The starting design is a 77-residue minibinder that lays two helices against its target, an HTH arsR-type domain-containing protein from Actinomycetes.

Starting design: SEESKELLRKGFKMMMEILNYADKADDSIKEFFDELESKGLEEMIRFENGEISDEEFEEKMEEFEEEFKEIIELSKQ

Target: MAGRNLVGPEADALDLGTVFRALGDEHRRSVMTELAADRSDSERGCNSFDLPISKQTQTHHFRVLREAGLIDEIDYGNRKGIRLRRADIEKRFPGLLALLGAGPPADTAPR

Backbone model:
């Protein structure tokens, strides 16, 4: 039984402003960092991310990432799958995923 | 052009650094980082749309880098 891809922008319509606004939230960046680091680009369940936020907020964050063109969301009815749109992002914004996958720079603990 | 693409990638890097610093900053300092991020994004959009030249964008990036350093110094006080 196949899931249904939820609507997102076409590959050639990824917008710089929309993408960076989507990356403005630390939890959305955390999701993207995990996805970028996993070169298999395997589909993950929405519940597989360990984020310190409500399920309602998490659902909102995935919608923002999908509408920015950063992920595919696949709706199976009672659950959703998440997959990185790596090829589309690399084509439109070469190098962006490498910056995300490296993670935040090392930081000294604040005193 | 390849030079324009490289400049844009430098912009991506600076924006990611600003966002990472903002995540760790006190609320008052975070406001300064957020404002800088918003200004930087606007200039990258103008650059990508061809509204400013490579040279103008480089000048803007230098100005943003100076402001970024000033906010970092402020965060240490």
């Amino acid at each position: 039984m196949a899931g249904r891809n939820l609507v997102g922008p076409e590959a050639d319509a990824l917008d710089l402003g929309t993408v960076f606004r989507a990356l403005g939230d630390e939890h959305r960046r955390s999701v993207m960092t995990e996805l970028a680091a996993d070169r298999s680009d395997s589909e993950r369940g929405c519940n597989s991310f360990d984020l310190p936020i409500s399920k309602q907020t998490q659902t909102h964050h995935f919608r923002v990432l999908r509408e920015a063109g950063l992920i595919d969301e696949i709706d199976y009815g009672n659950r959703k799958g998440i997959r990185l749109r790596r090829a589309d992002i690399e084509k439109r914004f070469p190098g962006l995923l490498a910056l995300l996958g490296a993670g935040p720079p090392a930081d000294t603990a604040p005193r | 052009s390849e030079e324009s693409k490289e400049l844009l990638r430098k912009g991506f890097k600076m924006m990611m650094e600003i966002l990472n610093y903002a995540d760790k900053a006190d609320d008052s300092i975070k406001e300064f980082f957020d404002e800088l991020e918003s200004k930087g994004l606007e200039e990258m959009i103008r650059f990508e749309n061809g509204e400013i030249s490579d040279e103008e964008f480089e000048e803007k990036m230098e100005e943003f880098e100076e402001e970024f350093k000033e906010i970092i110094e402020l965060s240490k006080q």

From the binder's first helix, Phe12 nestles among the target's Leu16, Phe20, Phe93 and Leu96. Binder Met15 and Met16 join Leu41 and Met44 of the second helix around that same Phe20, while binder Asp23 and Glu48 form salt bridges with target Arg29 and Arg92, respectively. All structures and outcomes here come from computation, not measurement. Each variant is made from, and compared with, the best design so far, called the reference.

Binder Lys13 rests against target Leu99. How does the K13A variant bind compared with the reference?

Prediction: About as well, so the reference stays. Alanine still reaches Leu99, suggesting that lysine's length and charge add little.

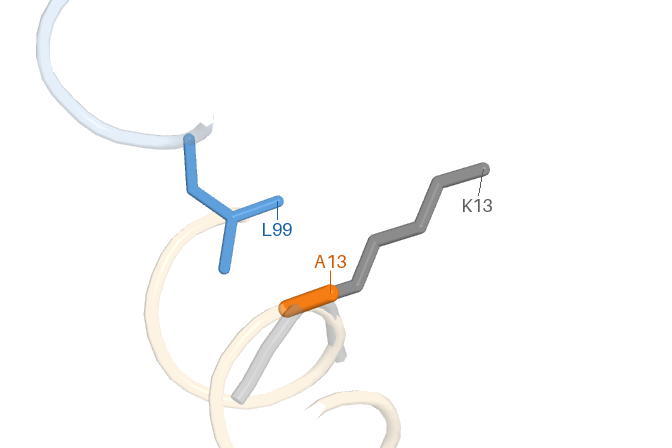
K13A beside target Leu99, with the old side chain gray, the new one orange and target residues blue. In every panel, a dashed line is a polar contact in that particular model; the discussion ignores those that don't recur across predictions.

Binder Leu41 lies against target Gly17 and Phe20. Is L41R harmful or helpful?

Prediction: Harmful, apparently. Arginine keeps Phe20 but leaves Gly17, and its positive charge lands near target Arg21, which probably repels it.

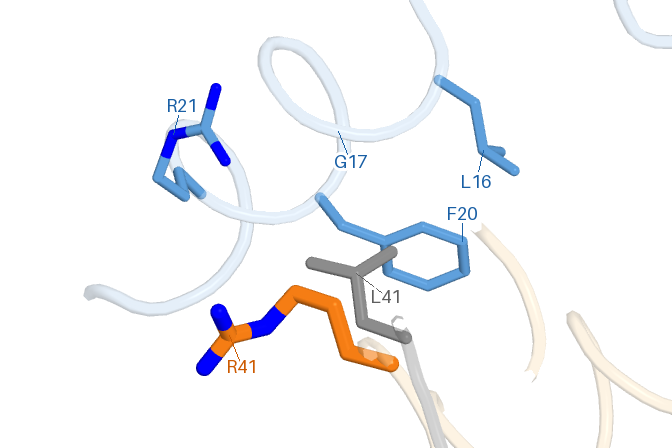
L41R with target Leu16, Gly17, Phe20 and Arg21.

Binder Asn20 only grazes target Arg29. Does N20L reduce affinity?

Prediction: Yes, affinity seems to fall sharply. Leucine meets target Leu99 and Leu100, but the binder shifts and its second helix loses contacts with target Leu16 and Gly17. The new hydrophobic contact may pull the binder out of a better fit.

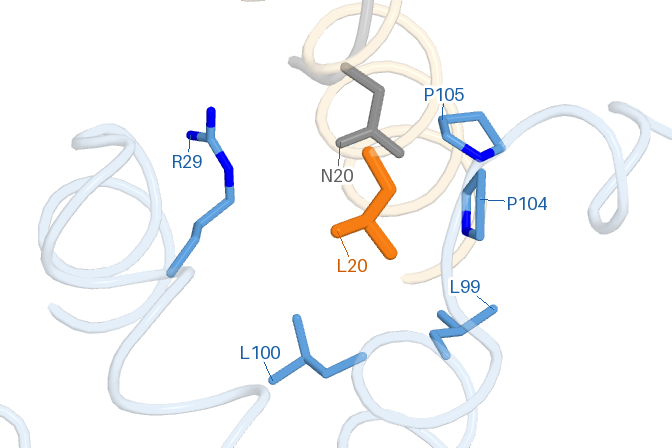
N20L with target Arg29, Leu99 and Leu100.

Binder Leu19 touches target Gly24 and Arg29, while binder Glu37 just brushes target Phe20. Do L19I and E37I together raise binding?

Prediction: They don't; they lower it greatly. The binder cannot be placed reliably, so no contacts explain the loss, and neither mutation can be singled out.

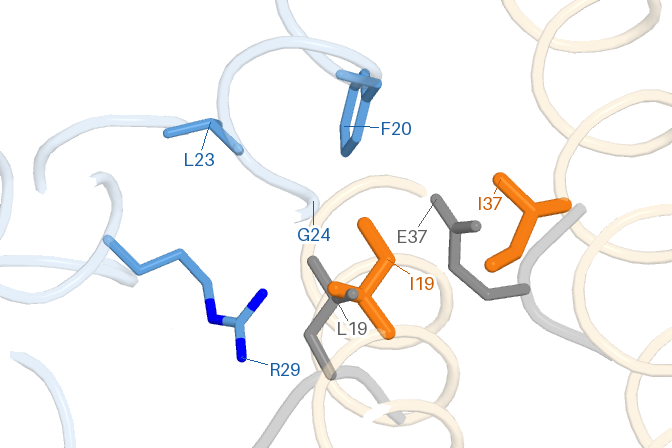
L19I and E37I with target Phe20, Gly24 and Arg29.

Binder Met15 contacts target Phe20, and binder Ile45 contacts target Leu16. Does M15W with I45Y improve, impair or maintain binding?

Prediction: Likely impairs. Tryptophan adds target Leu23, and tyrosine hydrogen-bonds to target Asp15 and the Gly17 backbone. However, binder Phe12 and Met16 lose Phe20, so one or both larger rings may disturb the existing fit.

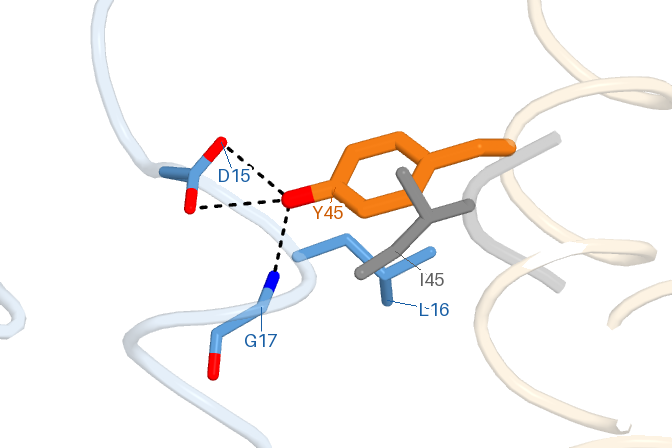
I45Y with target Asp15, Leu16 and Gly17.

Binder Met16 and Met44 both lean on target Phe20. Would you keep or drop a variant with M16W and M44K?

Prediction: Drop it; binding suffers badly. No dependable bound arrangement emerges. Tryptophan's bulk or lysine's charge could each upset this hydrophobic patch, but their effects cannot be separated.

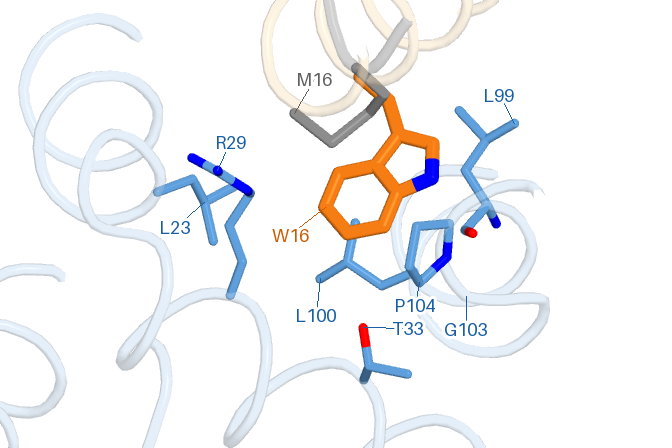
M16W with target Leu23, Arg29, Leu99 and Leu100.

Binder Glu48 touches target Leu16 and pairs with Arg92. How does the E48D variant compare with the reference?

Prediction: It binds more tightly and becomes the reference. Aspartate keeps both contacts with a shorter side chain. Binder Leu8, Arg9 and Glu37 gain contacts while Phe12, Leu41 and Ile45 lose some, so the benefit may lie in how the helices settle around a shorter link.

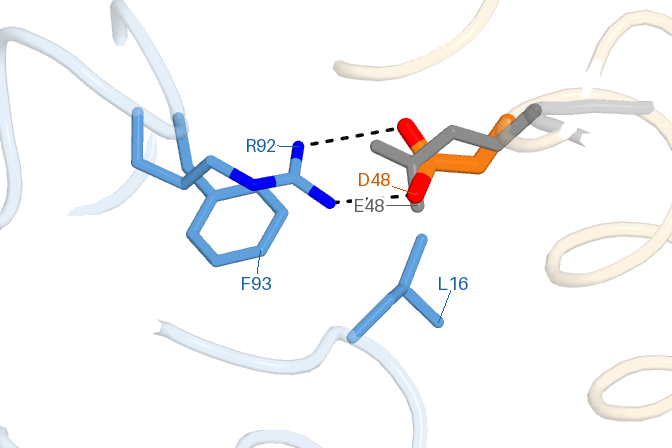
E48D with target Leu16, Arg92 and Phe93.

Binder Asp48 now holds that salt bridge to target Arg92. Is D48Q harmful or helpful?

Prediction: Very harmful, apparently. Neutral glutamine still touches target Leu16 but loses the bridge, which suggests that the negative charge matters here.

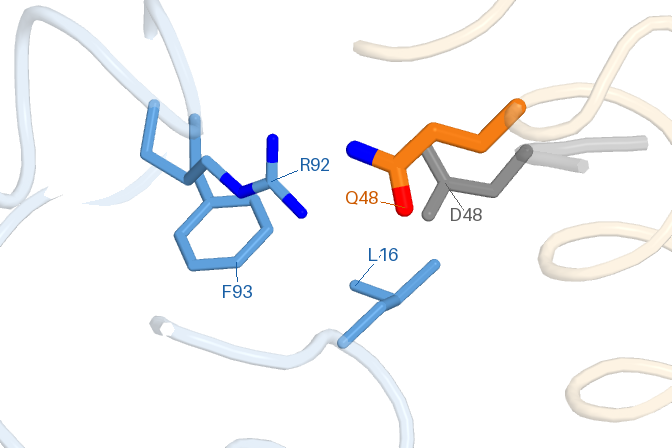
D48Q with target Leu16, Arg92 and Phe93.

Binder Lys13 still sits against target Leu99. Does K13V reduce affinity?

Prediction: Yes, affinity seems to decrease. Valine keeps Leu99, so the contacts offer no clear explanation. Since alanine is tolerated, the cost may come from valine's branching near the backbone, which suits helices poorly.

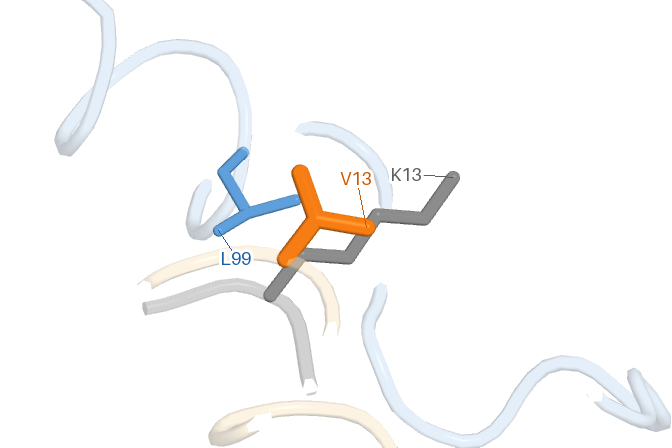
K13V beside target Leu99.

In this reference, binder Glu37 lies against target Phe20. Does E37M raise binding?

Prediction: It doesn't; it lowers it. Although more hydrophobic, methionine finds no lasting contact with the target, and losing Phe20 may account for the decline.

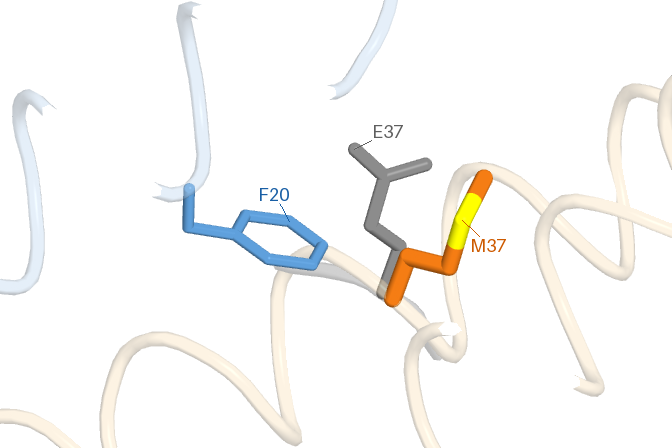
E37M beside target Phe20.

Binder Leu19 now touches target Phe20, Gly24 and Arg29. Does L19F improve, impair or maintain binding?

Prediction: Likely improves, and L19F joins E48D in the reference. Phenylalanine retains those partners, reaches target Leu23 and adds a backbone hydrogen bond with Arg29. Its ring plausibly fills room left by Gly24, which has no side chain.

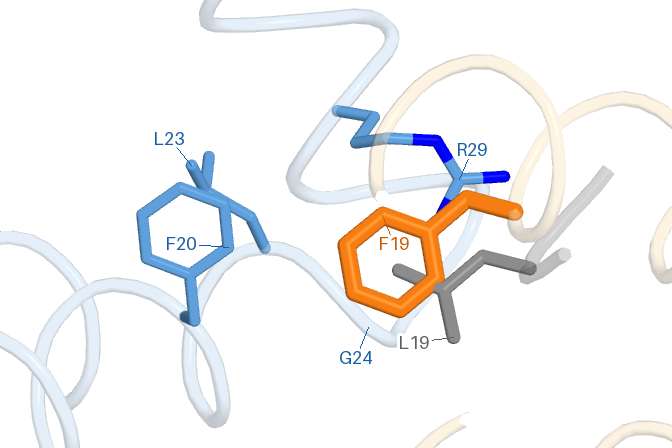
L19F with target Phe20, Leu23, Gly24 and Arg29.

Binder Phe12 sits among target Phe20, Phe93 and Leu96. Would you keep the F12R variant or drop it?

Prediction: Drop it; binding suffers severely. Arginine retains both aromatic neighbours and hydrogen-bonds to the backbone of target Pro94, but loses Leu96 as the binder moves. That bond probably cannot repay the cost of placing a charge in hydrophobic surroundings.

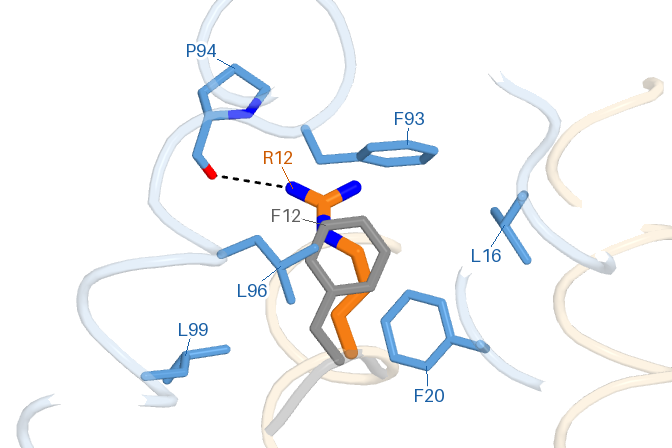
F12R with target Phe20, Phe93, Pro94 and Leu96.

Binder Asp23 pairs with target Arg29, close to the like-charged Glu26. How does the D23S variant bind compared with the reference?

Prediction: Far more weakly. Serine hardly reaches Arg29, and the binder changes position. The salt bridge seems to be worth more than any relief from repulsion by Glu26.

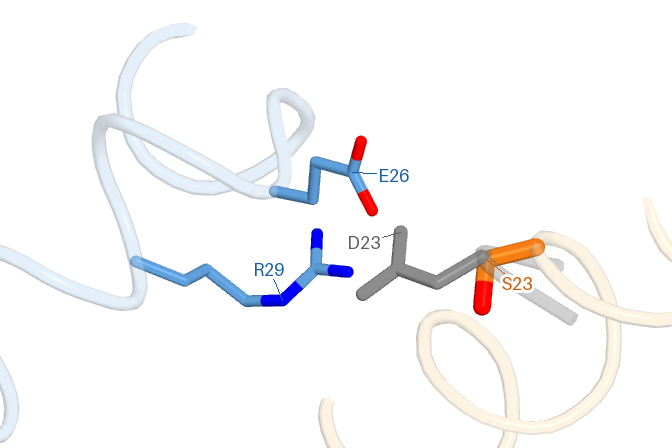
D23S with target Glu26 and Arg29.

Binder Leu8 contacts target Leu16, far along the first helix from Asp23 and its bridge to target Arg29. Is L8F with D23E harmful or helpful?

Prediction: Very harmful, apparently. Phenylalanine adds target Phe93, but the binder shifts, and the new glutamate lies against target Glu26 with no bridge to Arg29. Losing that pairing probably contributes, though this variant alone cannot divide the blame.

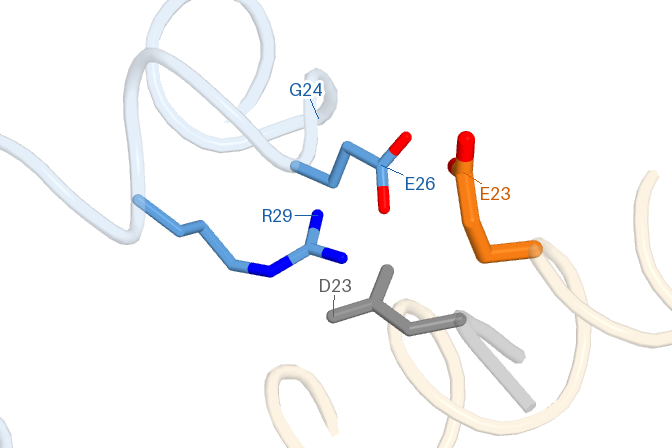
D23E with target Gly24, Glu26 and Arg29.

Does D23E alone, lengthening the acid that pairs with target Arg29, reduce affinity?

Prediction: Yes, affinity seems to decrease. The bridge survives, but glutamate presses against target Glu26, probably increasing repulsion. The loss is milder than with both mutations, implying that L8F adds harm in that combination.

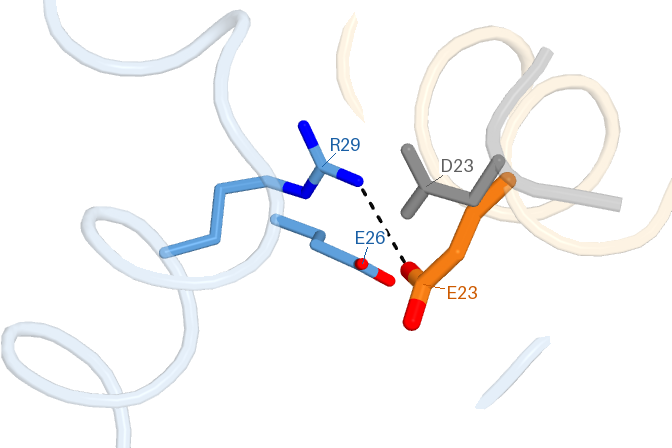
D23E with target Glu26 and Arg29.

D23R reverses the charge of binder Asp23, beside target Glu26 and Arg29. Does it raise binding?

Prediction: It doesn't; it lowers it steeply. The binder moves, and the new arginine sits near Arg29 without pairing with Glu26. Attraction has presumably become repulsion.

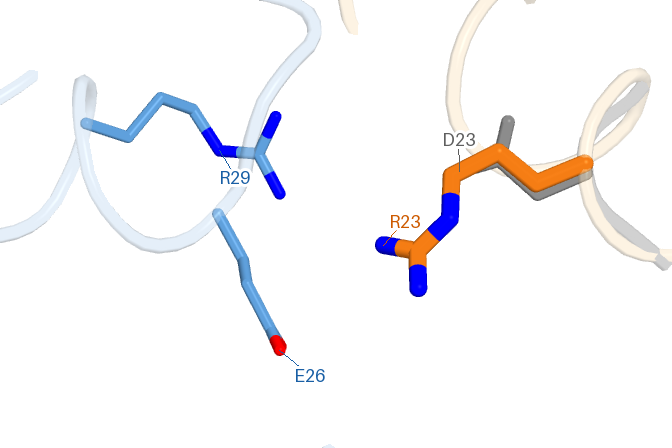
D23R with target Glu26 and Arg29, the old binder overlaid on the new pose.

Binder Met16 now touches target Phe20, Leu23 and Leu100, and binder Glu17 touches target Pro105. Does M16L with E17L improve, impair or maintain binding?

Prediction: Likely improves, and both mutations enter the reference. Binder Leu16 trades target Leu23 for Leu99, while binder Leu17 stays on Pro105. Nearby, binder Asn20 gains a hydrogen bond to target Arg29, and binder Tyr21 to the backbone of target Thr108. Leucines plausibly suit this nonpolar surface, but neither mutation can take the credit alone.

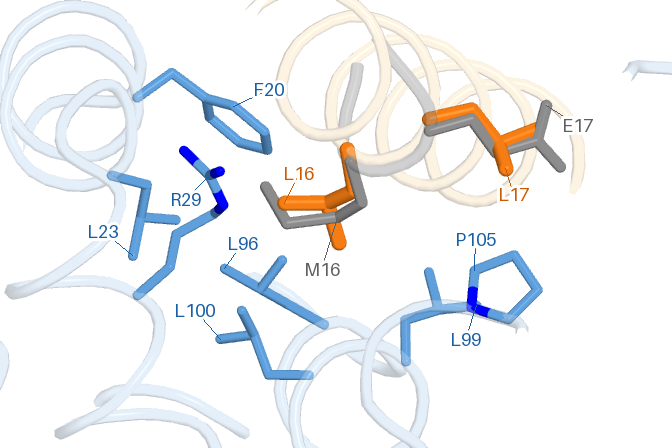
M16L and E17L with target Phe20, Leu99, Leu100 and Pro105.

Binder Tyr21 rests on target Thr108 and hydrogen-bonds to the backbone there and at Ala109. Would you keep the Y21W variant or drop it?

Prediction: Either way; binding hardly shifts, and the reference retains tyrosine. Tryptophan preserves the Thr108 contacts, but the Ala109 bond disappears, as does the bond from binder Asn20 to target Arg29. Those bonds may contribute little, or the larger ring may compensate.

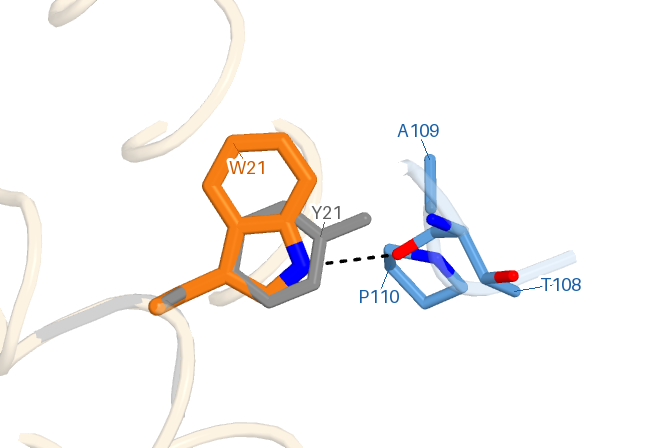
Y21W with target Thr108, Ala109 and Pro110.

The best design overall carries M16L, E17L, L19F and E48D. It is predicted to bind far better than the starting design, with a confidently modelled interface.

Final design: SEESKELLRKGFKMMLLIFNYADKADDSIKEFFDELESKGLEEMIRFDNGEISDEEFEEKMEEFEEEFKEIIELSKQ

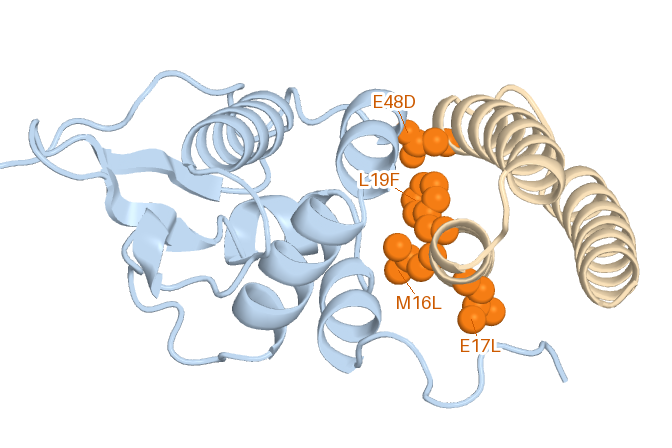
The final complex, with the target pale blue, the binder pale orange and side chains that differ from the start as orange spheres.

For this target, the predictions favor a hydrophobic face around target Phe20, flanked by acids that meet target Arg29 and Arg92. On the binder, that means phenylalanine at positions 12 and 19, leucines at 16 and 17 taken together, and support from Met15, Leu41 and Met44. At both 23 and 48, short aspartate is preferred to glutamate. Position 13 tolerates alanine, and position 21 tolerates tryptophan.

The predictions disfavor positive charge at binder positions 12, 23 and 41, removal of either salt bridge, valine at 13 and methionine at 37. They also warn against hydrophobic additions, such as leucine at 20, that gain local contacts while moving the binder out of its established fit.